Side-chain changes in a nanobody directed at a bacterial aminoacyl-tRNA synthetase

The target was a bacterial aminoacyl-tRNA synthetase, or possibly one domain of it.

Target sequence: MRMSDEEYFRSCVSKERHLAQLLGHHNVEEFCESAGSLWENATVLPKWTRDWQACGPLLAEYELNIAYQHLPDDPHGKAIHIGTTIVHISDHPSKERALMFAIVKAAITLLEHSRHGKH

Starting nanobody sequence: QVQLQESGGGLVQAGGSLRLSCAASGRTSRIHEMGWYRQAPGKERELVATIRRSGGTNYADSVRGRFTIARDNAKNTVYLQMNSLNPEDTAVYYCNAERLNPEKFSFDDYWGQGTQVTVSS

Computed backbone of the complex, before any changes:
């Protein structure tokens, strides 16, 4: 089953909060729940899953390798692979949104492999 | 691939200050984070401070407010300013660098040889 638009939006904000924590942002708070704006103190944080200007630098910083794959068990689906991250394009509102989500999810996974983030 | 050279260690009286330096050389373009760890005799190595490429910092609670980590933007060099030193800060201080390894989808760690800091009471 597909997520509702609201559930999808909340999952995006959740991933952005997780990435913010892994990047070392502290006291991350959400103001204006309908906009999903995350703040570290007085500074608004990037909307990495929703804004290409925010997302693109992650791709460059971590030199992420993106592969597109047609999954044999999903005749209507295509997937995006980045490292161990797999994102099914049909689960997202568009291919562009699926890609940004995959980039953020892969960055999270990569940063969780960091020695300093394991405890 | 990456060589780390520490300097600035030594003997100092309690209440004093020291500044450690760590210069990275070699394949430094993918260094994502640098930092300092310390190990006192009979204890495990512990985090002291780290600084990310983006400028974000992290400190152990025991040193917060007394130690400051900084990076020279023109060099792959990090500094640890240590103020209000006490005998419990006595340890070998190691520089660490984490370098992105995109083919392994991971980071590689590099370590310096260590520099002794001794704080006398």
């Amino acid at each position: 089953m597909r997520m509702s638009d609201e559930e999808y939006f909340r999952s995006c904000v959740s991933k952005e909060r997780h990435l913010a924590q892994l990047l070392g942002h502290h006291n991350v708070e959400e103001f204006c729940e309908s906009a999903g704006s995350l703040w570290e103190n007085a500074t608004v944080l990037p909307k990495w899953t929703r804004d290409w200007q925010a997302c693109g630098p992650l791709l460059a910083e971590y030199e992420l390798n993106i592969a597109y794959q047609h999954l044999p068990d999903d005749p209507h689906g295509k997937a995006i692979h980045i490292g161990t991250t797999i994102v099914h394009i049909s689960d997202h509102p568009s291919k562009e949104r699926a890609l940004m989500f995959a980039i953020v999810k892969a960055a999270i996974t990569l940063l969780e492999h960091s020695r300093h983030g394991k405890h | 691939q990456v060589q780390l050279q520490e300097s600035g260690g030594g003997l100092v009286q309690a209440g004093g200050s020291l500044r450690l330096s760590c210069a990275a050389s070699g394949r430094t373009s993918r260094i994502h984070e640098m930092g300092w760890y310390r190990q006192a005799p009979g204890k495990e190595r512990e985090l002291v401070a780290t600084i990310r490429r983006s400028g974000g910092t992290n400190y152990a609670d025991s040193v917060r407010g007394r130690f400051t980590i900084a990076r020279d933007n023109a060099k792959n060099t990090v500094y640890l300013q240590m103020n209000s030193l006490n005998p419990e800060d006595t340890a070998v201080y190691y520089c660490n660098a984490e370098r992105l390894n995109p083919e392994k989808f991971s980071f590689d760690d590099y370590w310096g040889q260590g520099t002794q800091v001794t704080v006398s009471s």

All structures and binding outcomes described here were computed, and none was measured.

The first variant combined E33D/R52W/K104E. R52, in CDR2, had rested against target L23 and hydrogen-bonded to its backbone, while E33 in CDR1 and K104 in CDR3 had no lasting contacts. The combination was predicted to favor binding and became the template, the design on which further edits were made. W52 bonded to the backbone of target L22 and covered L23 and G24, D33 lay against target H116, and E104 remained free. Binder H32 and N58 also engaged target E61 and H26, respectively. The broad indole ring plausibly suited the leucine and glycine surface, although this variant could not apportion credit.

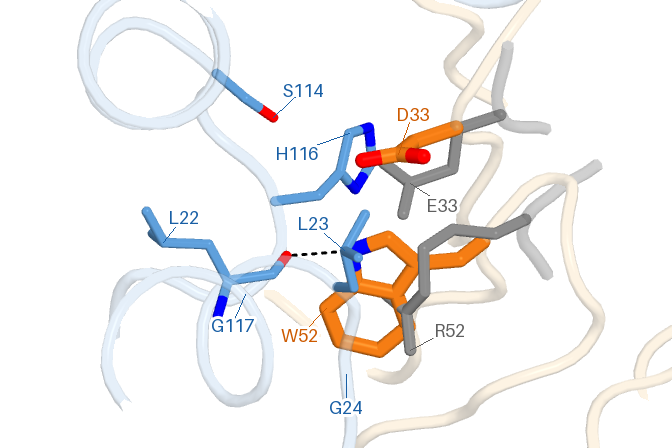
R52W and E33D near target L22, L23, G24 and H116, with old side chains in gray, new ones in orange and target residues in blue. Only one of the repeated predictions is pictured each time, with dashes for its possible hydrogen bonds; some don't hold up in repeat predictions, and the text doesn't count them.

Next came D33K/S106G. D33 had packed against target H116, and S106 in CDR3 had grazed target L110. Under these edits predicted affinity went up, and both were carried into the template. K33 hydrogen-bonded to target S114, while G106 stayed at the margin of target L110 and H113. Binder H32 exchanged target E61 for Y62, and the backbones of T57 and F105 gained bonds to target G24 and H113. Either the reach of lysine or the flexibility of glycine could have helped.

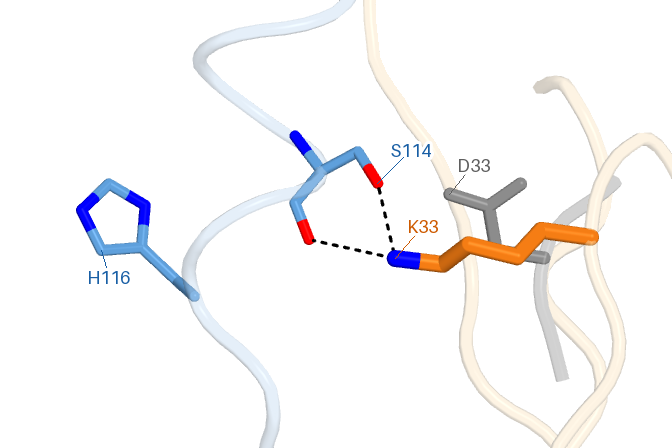
D33K beside target S114 and H116.

W52G/E98R removed the ring lying across target L22 to G24 and reversed the charge of a CDR3 glutamate bonded to target S114. The computed verdict was strongly destabilizing for binding, and the template was kept. No reliable bound arrangement emerged, so the lost packing and the reversed charge both remained possible causes.

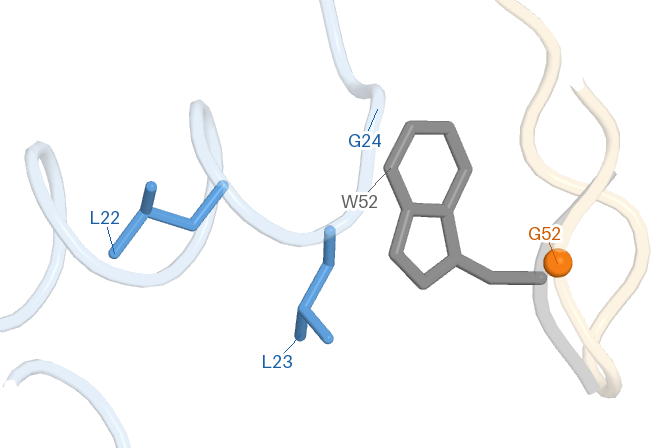
W52G beside target L22, L23 and G24.

S54V concerned a CDR2 serine that only brushed target L23. Relative to the template, predicted affinity was neither appreciably raised nor lowered, and the edit was not retained. V54 and its neighbor R53 packed against target E61, and binder G56 gained a backbone bond to target L23. A nonpolar group probably had little to gain beside a charged carboxylate.

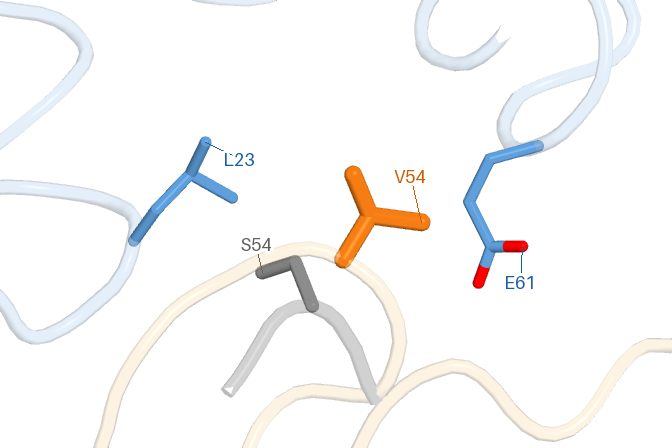
S54V with target L23 and E61.

In R53N/G106L, the CDR2 arginine had formed a salt bridge with target E61, and the glycine had lightly touched target L110 and H113. Once edited, the binder was expected to grip far more loosely than the template. N53 offered E61 a neutral hydrogen bond, and L106 pressed on target H113 and R115, while binder H32 and K33 lost their bonds to target Y62 and S114. The missing charge pair, added bulk in CDR3, or both may have been responsible.

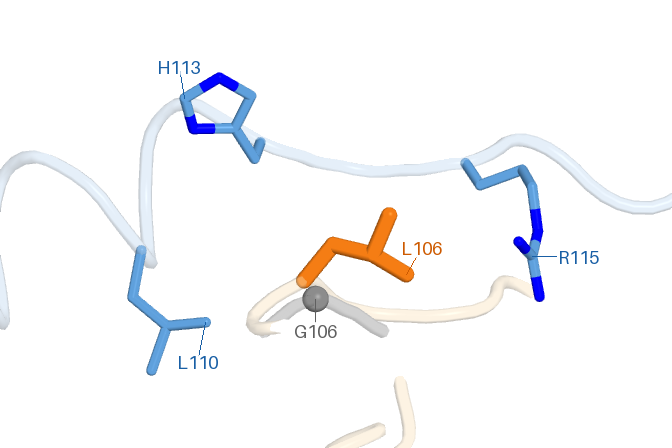
G106L near target L110, H113 and R115.

E98Q neutralized the glutamate that lay against target S114 and hydrogen-bonded to it. The prediction was highly unfavorable. Q98 scarcely reached the serine, and binder K33 lost its own bond to it. Because glutamine is nearly the same size as glutamate, the negative charge seemed important, perhaps in part for positioning K33.

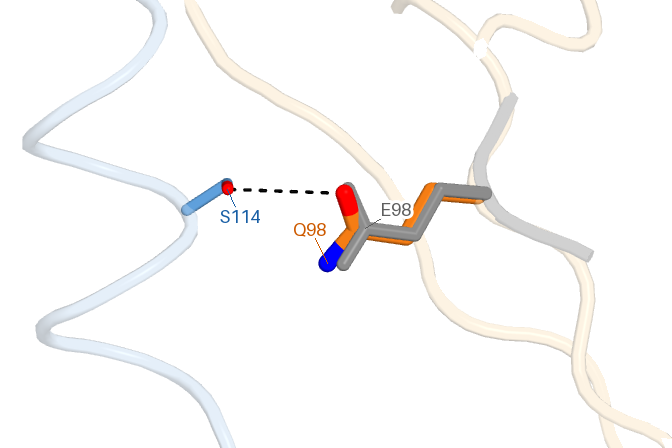
E98Q beside target S114.

L100Y/G106V enlarged two CDR3 residues. L100 had nestled among target Y62, E63 and L110, and G106 had skirted target L110 and H113. Under this pair, predicted affinity went down sharply. The binder could not be placed with confidence. Tyrosine may have overfilled the leucine's site, or branched valine may have restricted the loop.

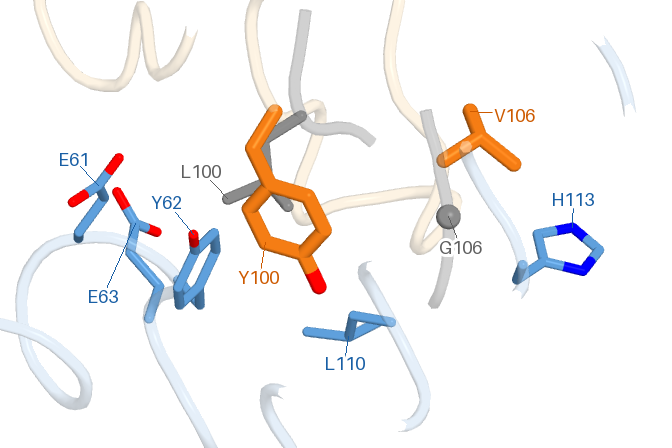
L100Y and G106V with target Y62, E63, L110 and H113.

W52R restored the original arginine in place of the tryptophan that covered target L22 to G24 and bonded to the L22 backbone. The change was modelled as severely destabilizing for binding. R52 contacted only target L23, and the bonds from binder H32 and K33 to target Y62 and S114 disappeared. This reversion isolated the value of W52 in the template, which probably came from a rigid, flat surface combined with a hydrogen-bond donor.

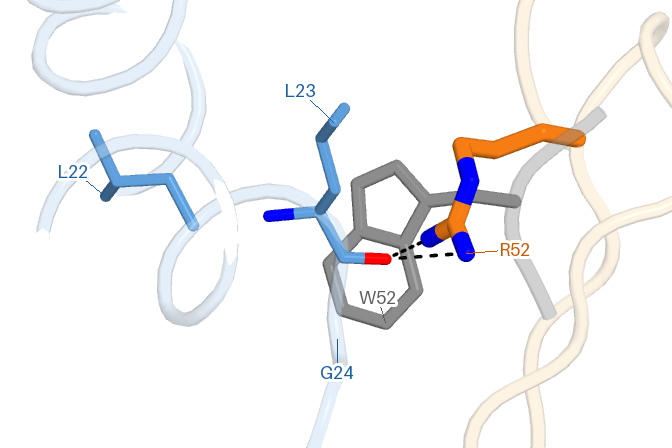
W52R against target L22, L23 and G24.

G56K/P102E/G106A altered three residues with only glancing contacts: G56 in CDR2 with target L23 to H25, P102 in CDR3 with target E63, and G106 with target L110 and H113. Relative to the template, predicted affinity was greatly lowered. The modelled complex was too uncertain to supply an explanation. Glycine and proline often govern loop shape, however, and a new glutamate near target E63 could have been repelled.

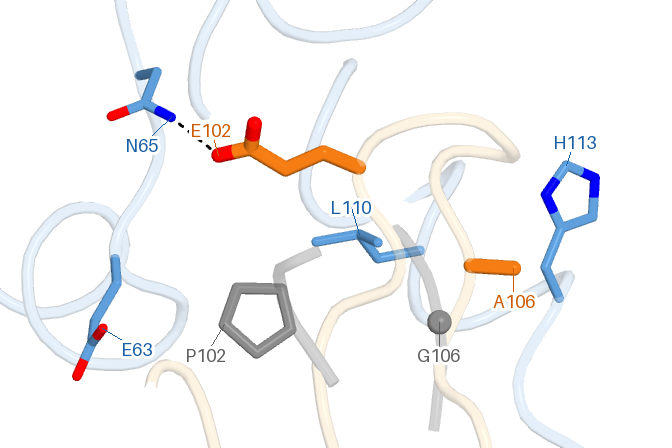
G106A and P102E near target E63, L110 and H113.

E98K placed a positive charge where glutamate had bonded to target S114. With this edit, the binder was predicted to hold the target much more loosely than the template did. It shifted on the surface, K98 hardly touched S114, and the bonds from binder H32 and K33 to target Y62 and S114 were again lost. Together with E98Q, this suggested a need for an acidic side chain.

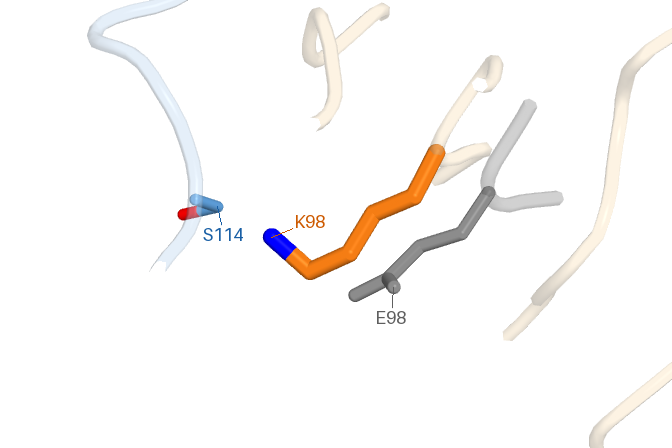
E98K beside target S114.

F107T shortened a CDR3 residue whose ring had contacted target Y62, L110, L111, H113 and S114. Its computed effect on binding was very unfavorable. No dependable complex was obtained, but a small polar threonine presumably could not fill the largely hydrophobic site that phenylalanine had occupied.

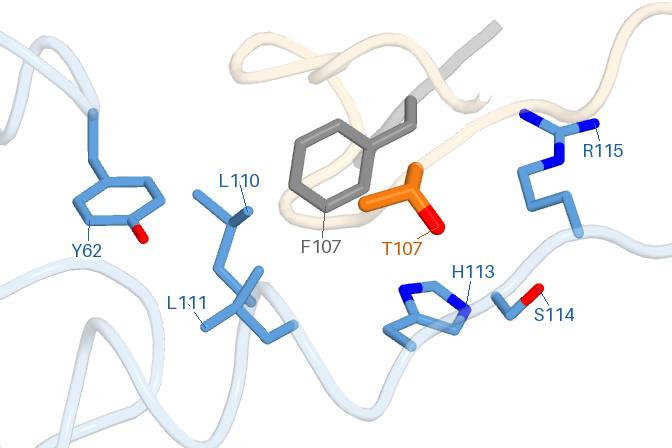
F107T among target Y62, L110, L111, H113 and S114.

T57I changed a CDR2 residue that bonded through its backbone to target G24 and H26. Under T57I, predicted affinity rose, and this variant became the template. I57 kept both bonds, so the contacts did not explain the gain. Isoleucine, which like threonine branches close to the backbone, may have supported the local conformation better.

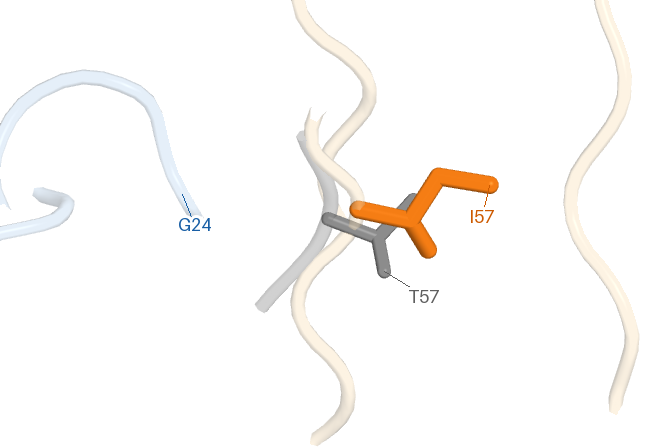
T57I next to target G24.

G56N added a side chain to the adjacent glycine, which had skimmed target L23, G24 and H25. The predicted verdict was a large destabilization of binding. N56 bonded to target H25 and the L23 backbone, but binder W52 lost its bond to target L22, and binder H32 left target Y62. Accommodating the asparagine apparently disturbed interactions worth more than those it added.

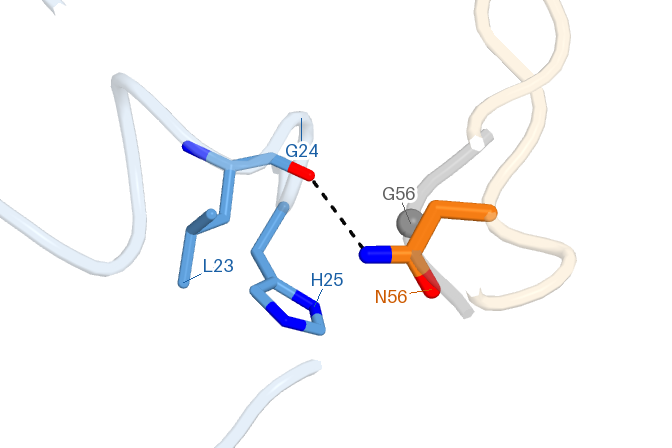
G56N with target L23, G24 and H25.

H32M/E98D/L100F involved the CDR1 histidine bonded to target Y62, the glutamate now bonded to both target S114 and the R115 backbone, and the leucine against target Y62, E63 and L110. Compared with the template, computed affinity was far lower. No credible binding geometry was found. Methionine lacks histidine's polar ring, aspartate has less reach than glutamate, and phenylalanine is bulkier than leucine, so any of the edits might have contributed.

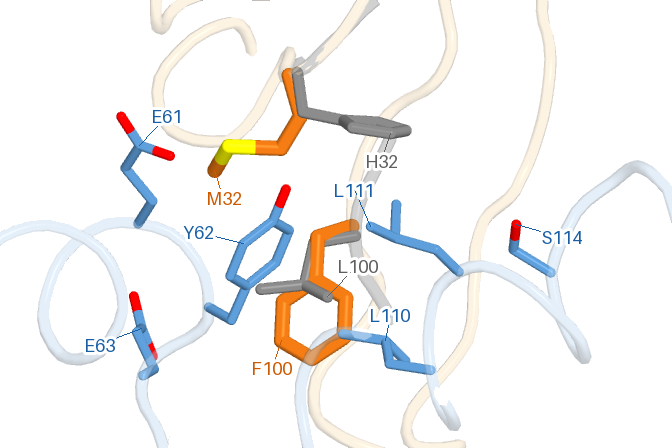
L100F and H32M near target E61, Y62, E63 and L110.

W52L/I57T/E98Q replaced the tryptophan on target L22 to G24, the isoleucine bonded to target G24 and H26, and the glutamate at target S114 and R115. The resulting binder was expected to grip much less tightly than the template. L52 touched only target L23, T57 kept only the H26 bond, and Q98 held S114 but not R115. Both the smaller surface at 52 and the lost charge at 98 were plausible causes.

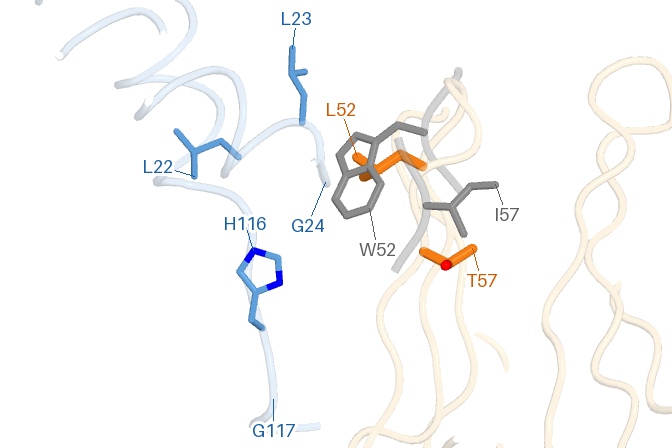
W52L and I57T beside target L22, L23 and G24.

F107Y/D109L, both in CDR3, added a hydroxyl to the ring seated against target Y62, L110 and L111 and removed an aspartate paired with target R115. The pair was predicted to be markedly unfavorable. Its placement on the target remained unresolved. Burial of a polar group and loss of the salt bridge could each have carried a cost.

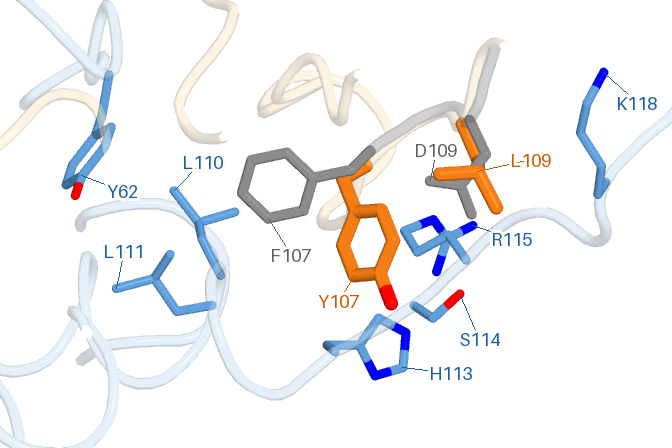
F107Y and D109L with target Y62, L110, L111 and R115.

W52L/E98Q again changed the residues facing target L22 to G24 and target S114 and R115, this time leaving I57 in place. Modelled affinity went down steeply. As before, L52 reached only target L23 and Q98 retained its bond to target S114, while I57 lost its bond to target G24. Neither isoleucine at 57 nor a neutral bond to the serine seemed able to compensate.

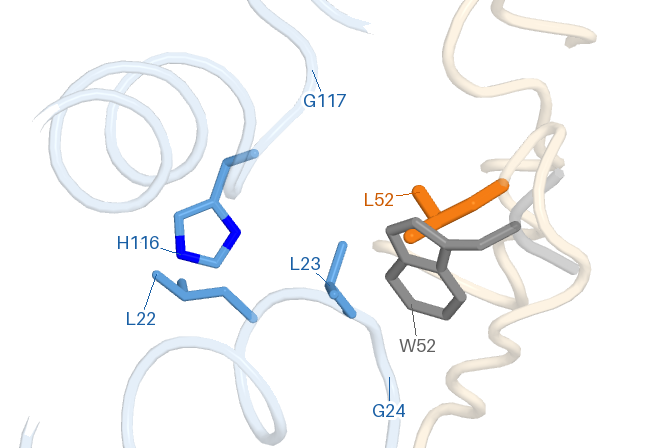
W52L beside target L22, L23 and G24.

R53N/S54N replaced the arginine paired with target E61 and the serine at the edge of target L23. The change was computed to destabilize binding, though less severely than the other losses. Both asparagines packed against E61 and hydrogen-bonded to it, but binder I57 lost its bond to target G24, and binder D109 its salt bridge to target R115. Neutral amides appeared to be an incomplete substitute for the charge pair.

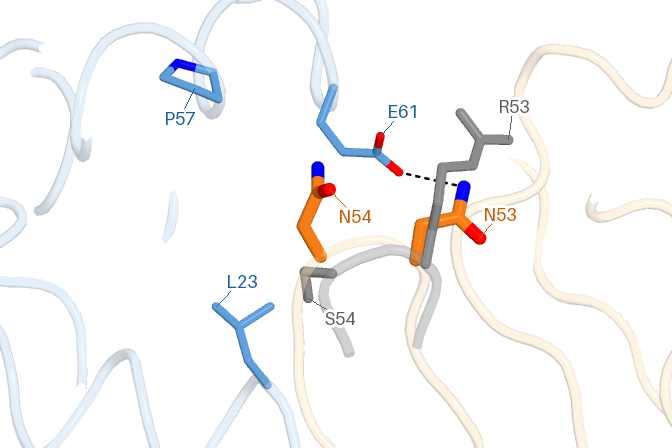
R53N and S54N near target L23, P57 and E61.

G56Y/P102V/F107I altered the glycine near target L23 to H25, the proline near target E63, and the phenylalanine spanning target Y62 and the surface around L110. Relative to the template, predicted affinity was substantially lowered. Without a trustworthy complex the cause was uncertain, although single edits at 56 and 107 had already marked both positions as sensitive.

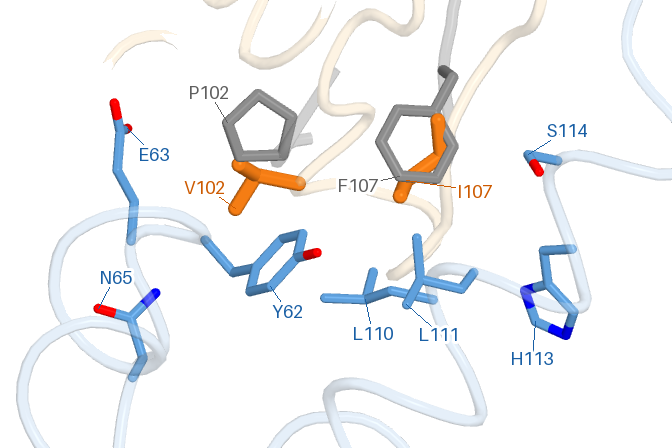
F107I and P102V with target Y62, E63, L110 and L111.

The best design overall was the template established by T57I. It differed from the starting nanobody by E33K/R52W/T57I/K104E/S106G and was predicted to bind far better, with a confidently modelled interface.

Final sequence: QVQLQESGGGLVQAGGSLRLSCAASGRTSRIHKMGWYRQAPGKERELVATIWRSGGINYADSVRGRFTIARDNAKNTVYLQMNSLNPEDTAVYYCNAERLNPEEFGFDDYWGQGTQVTVSS

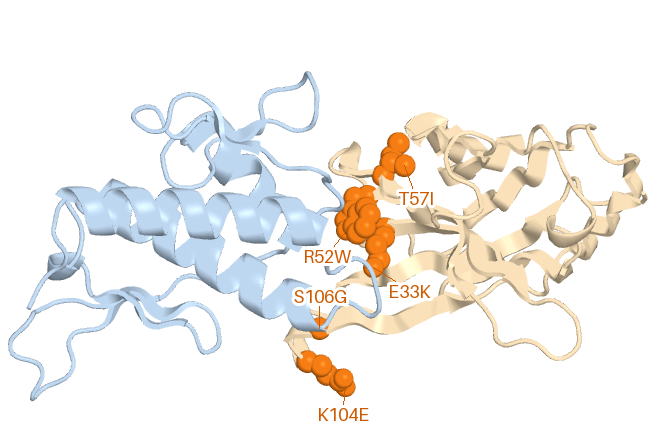
The final complex, with the target in pale blue, the binder in pale orange and side chains that differ from the start as orange spheres.

Taken together, the predictions favored a binder that covered two nonpolar regions of the target. At target L22 to G24, they preferred tryptophan at binder position 52, accompanied by glycine at 56 and isoleucine at 57, whose backbone bonded to the target loop. Across target Y62 and the helix bearing L110, L111 and H113, the packing was carried by binder L100, F105 and F107. Around these regions, the favored design placed glutamate at 98 and lysine at 33 toward target S114 and histidine at 32 toward target Y62, while binder R30, R53 and D109 complemented the charges of target E63, E61 and R115.

Single edits gave the firmest support to W52, G56, I57, E98 and F107, whereas the other preferences rested on combined edits or contacts alone. The predictions argued against giving up the aromatic rings at 52 and 107, neutralizing or reversing the charge at 98, and adding a side chain at 56. More tentatively, they disfavored enlarging 100 or 106 and removing the charge at 53. New hydrogen bonds were no assurance of better predicted binding when established ones were lost alongside them.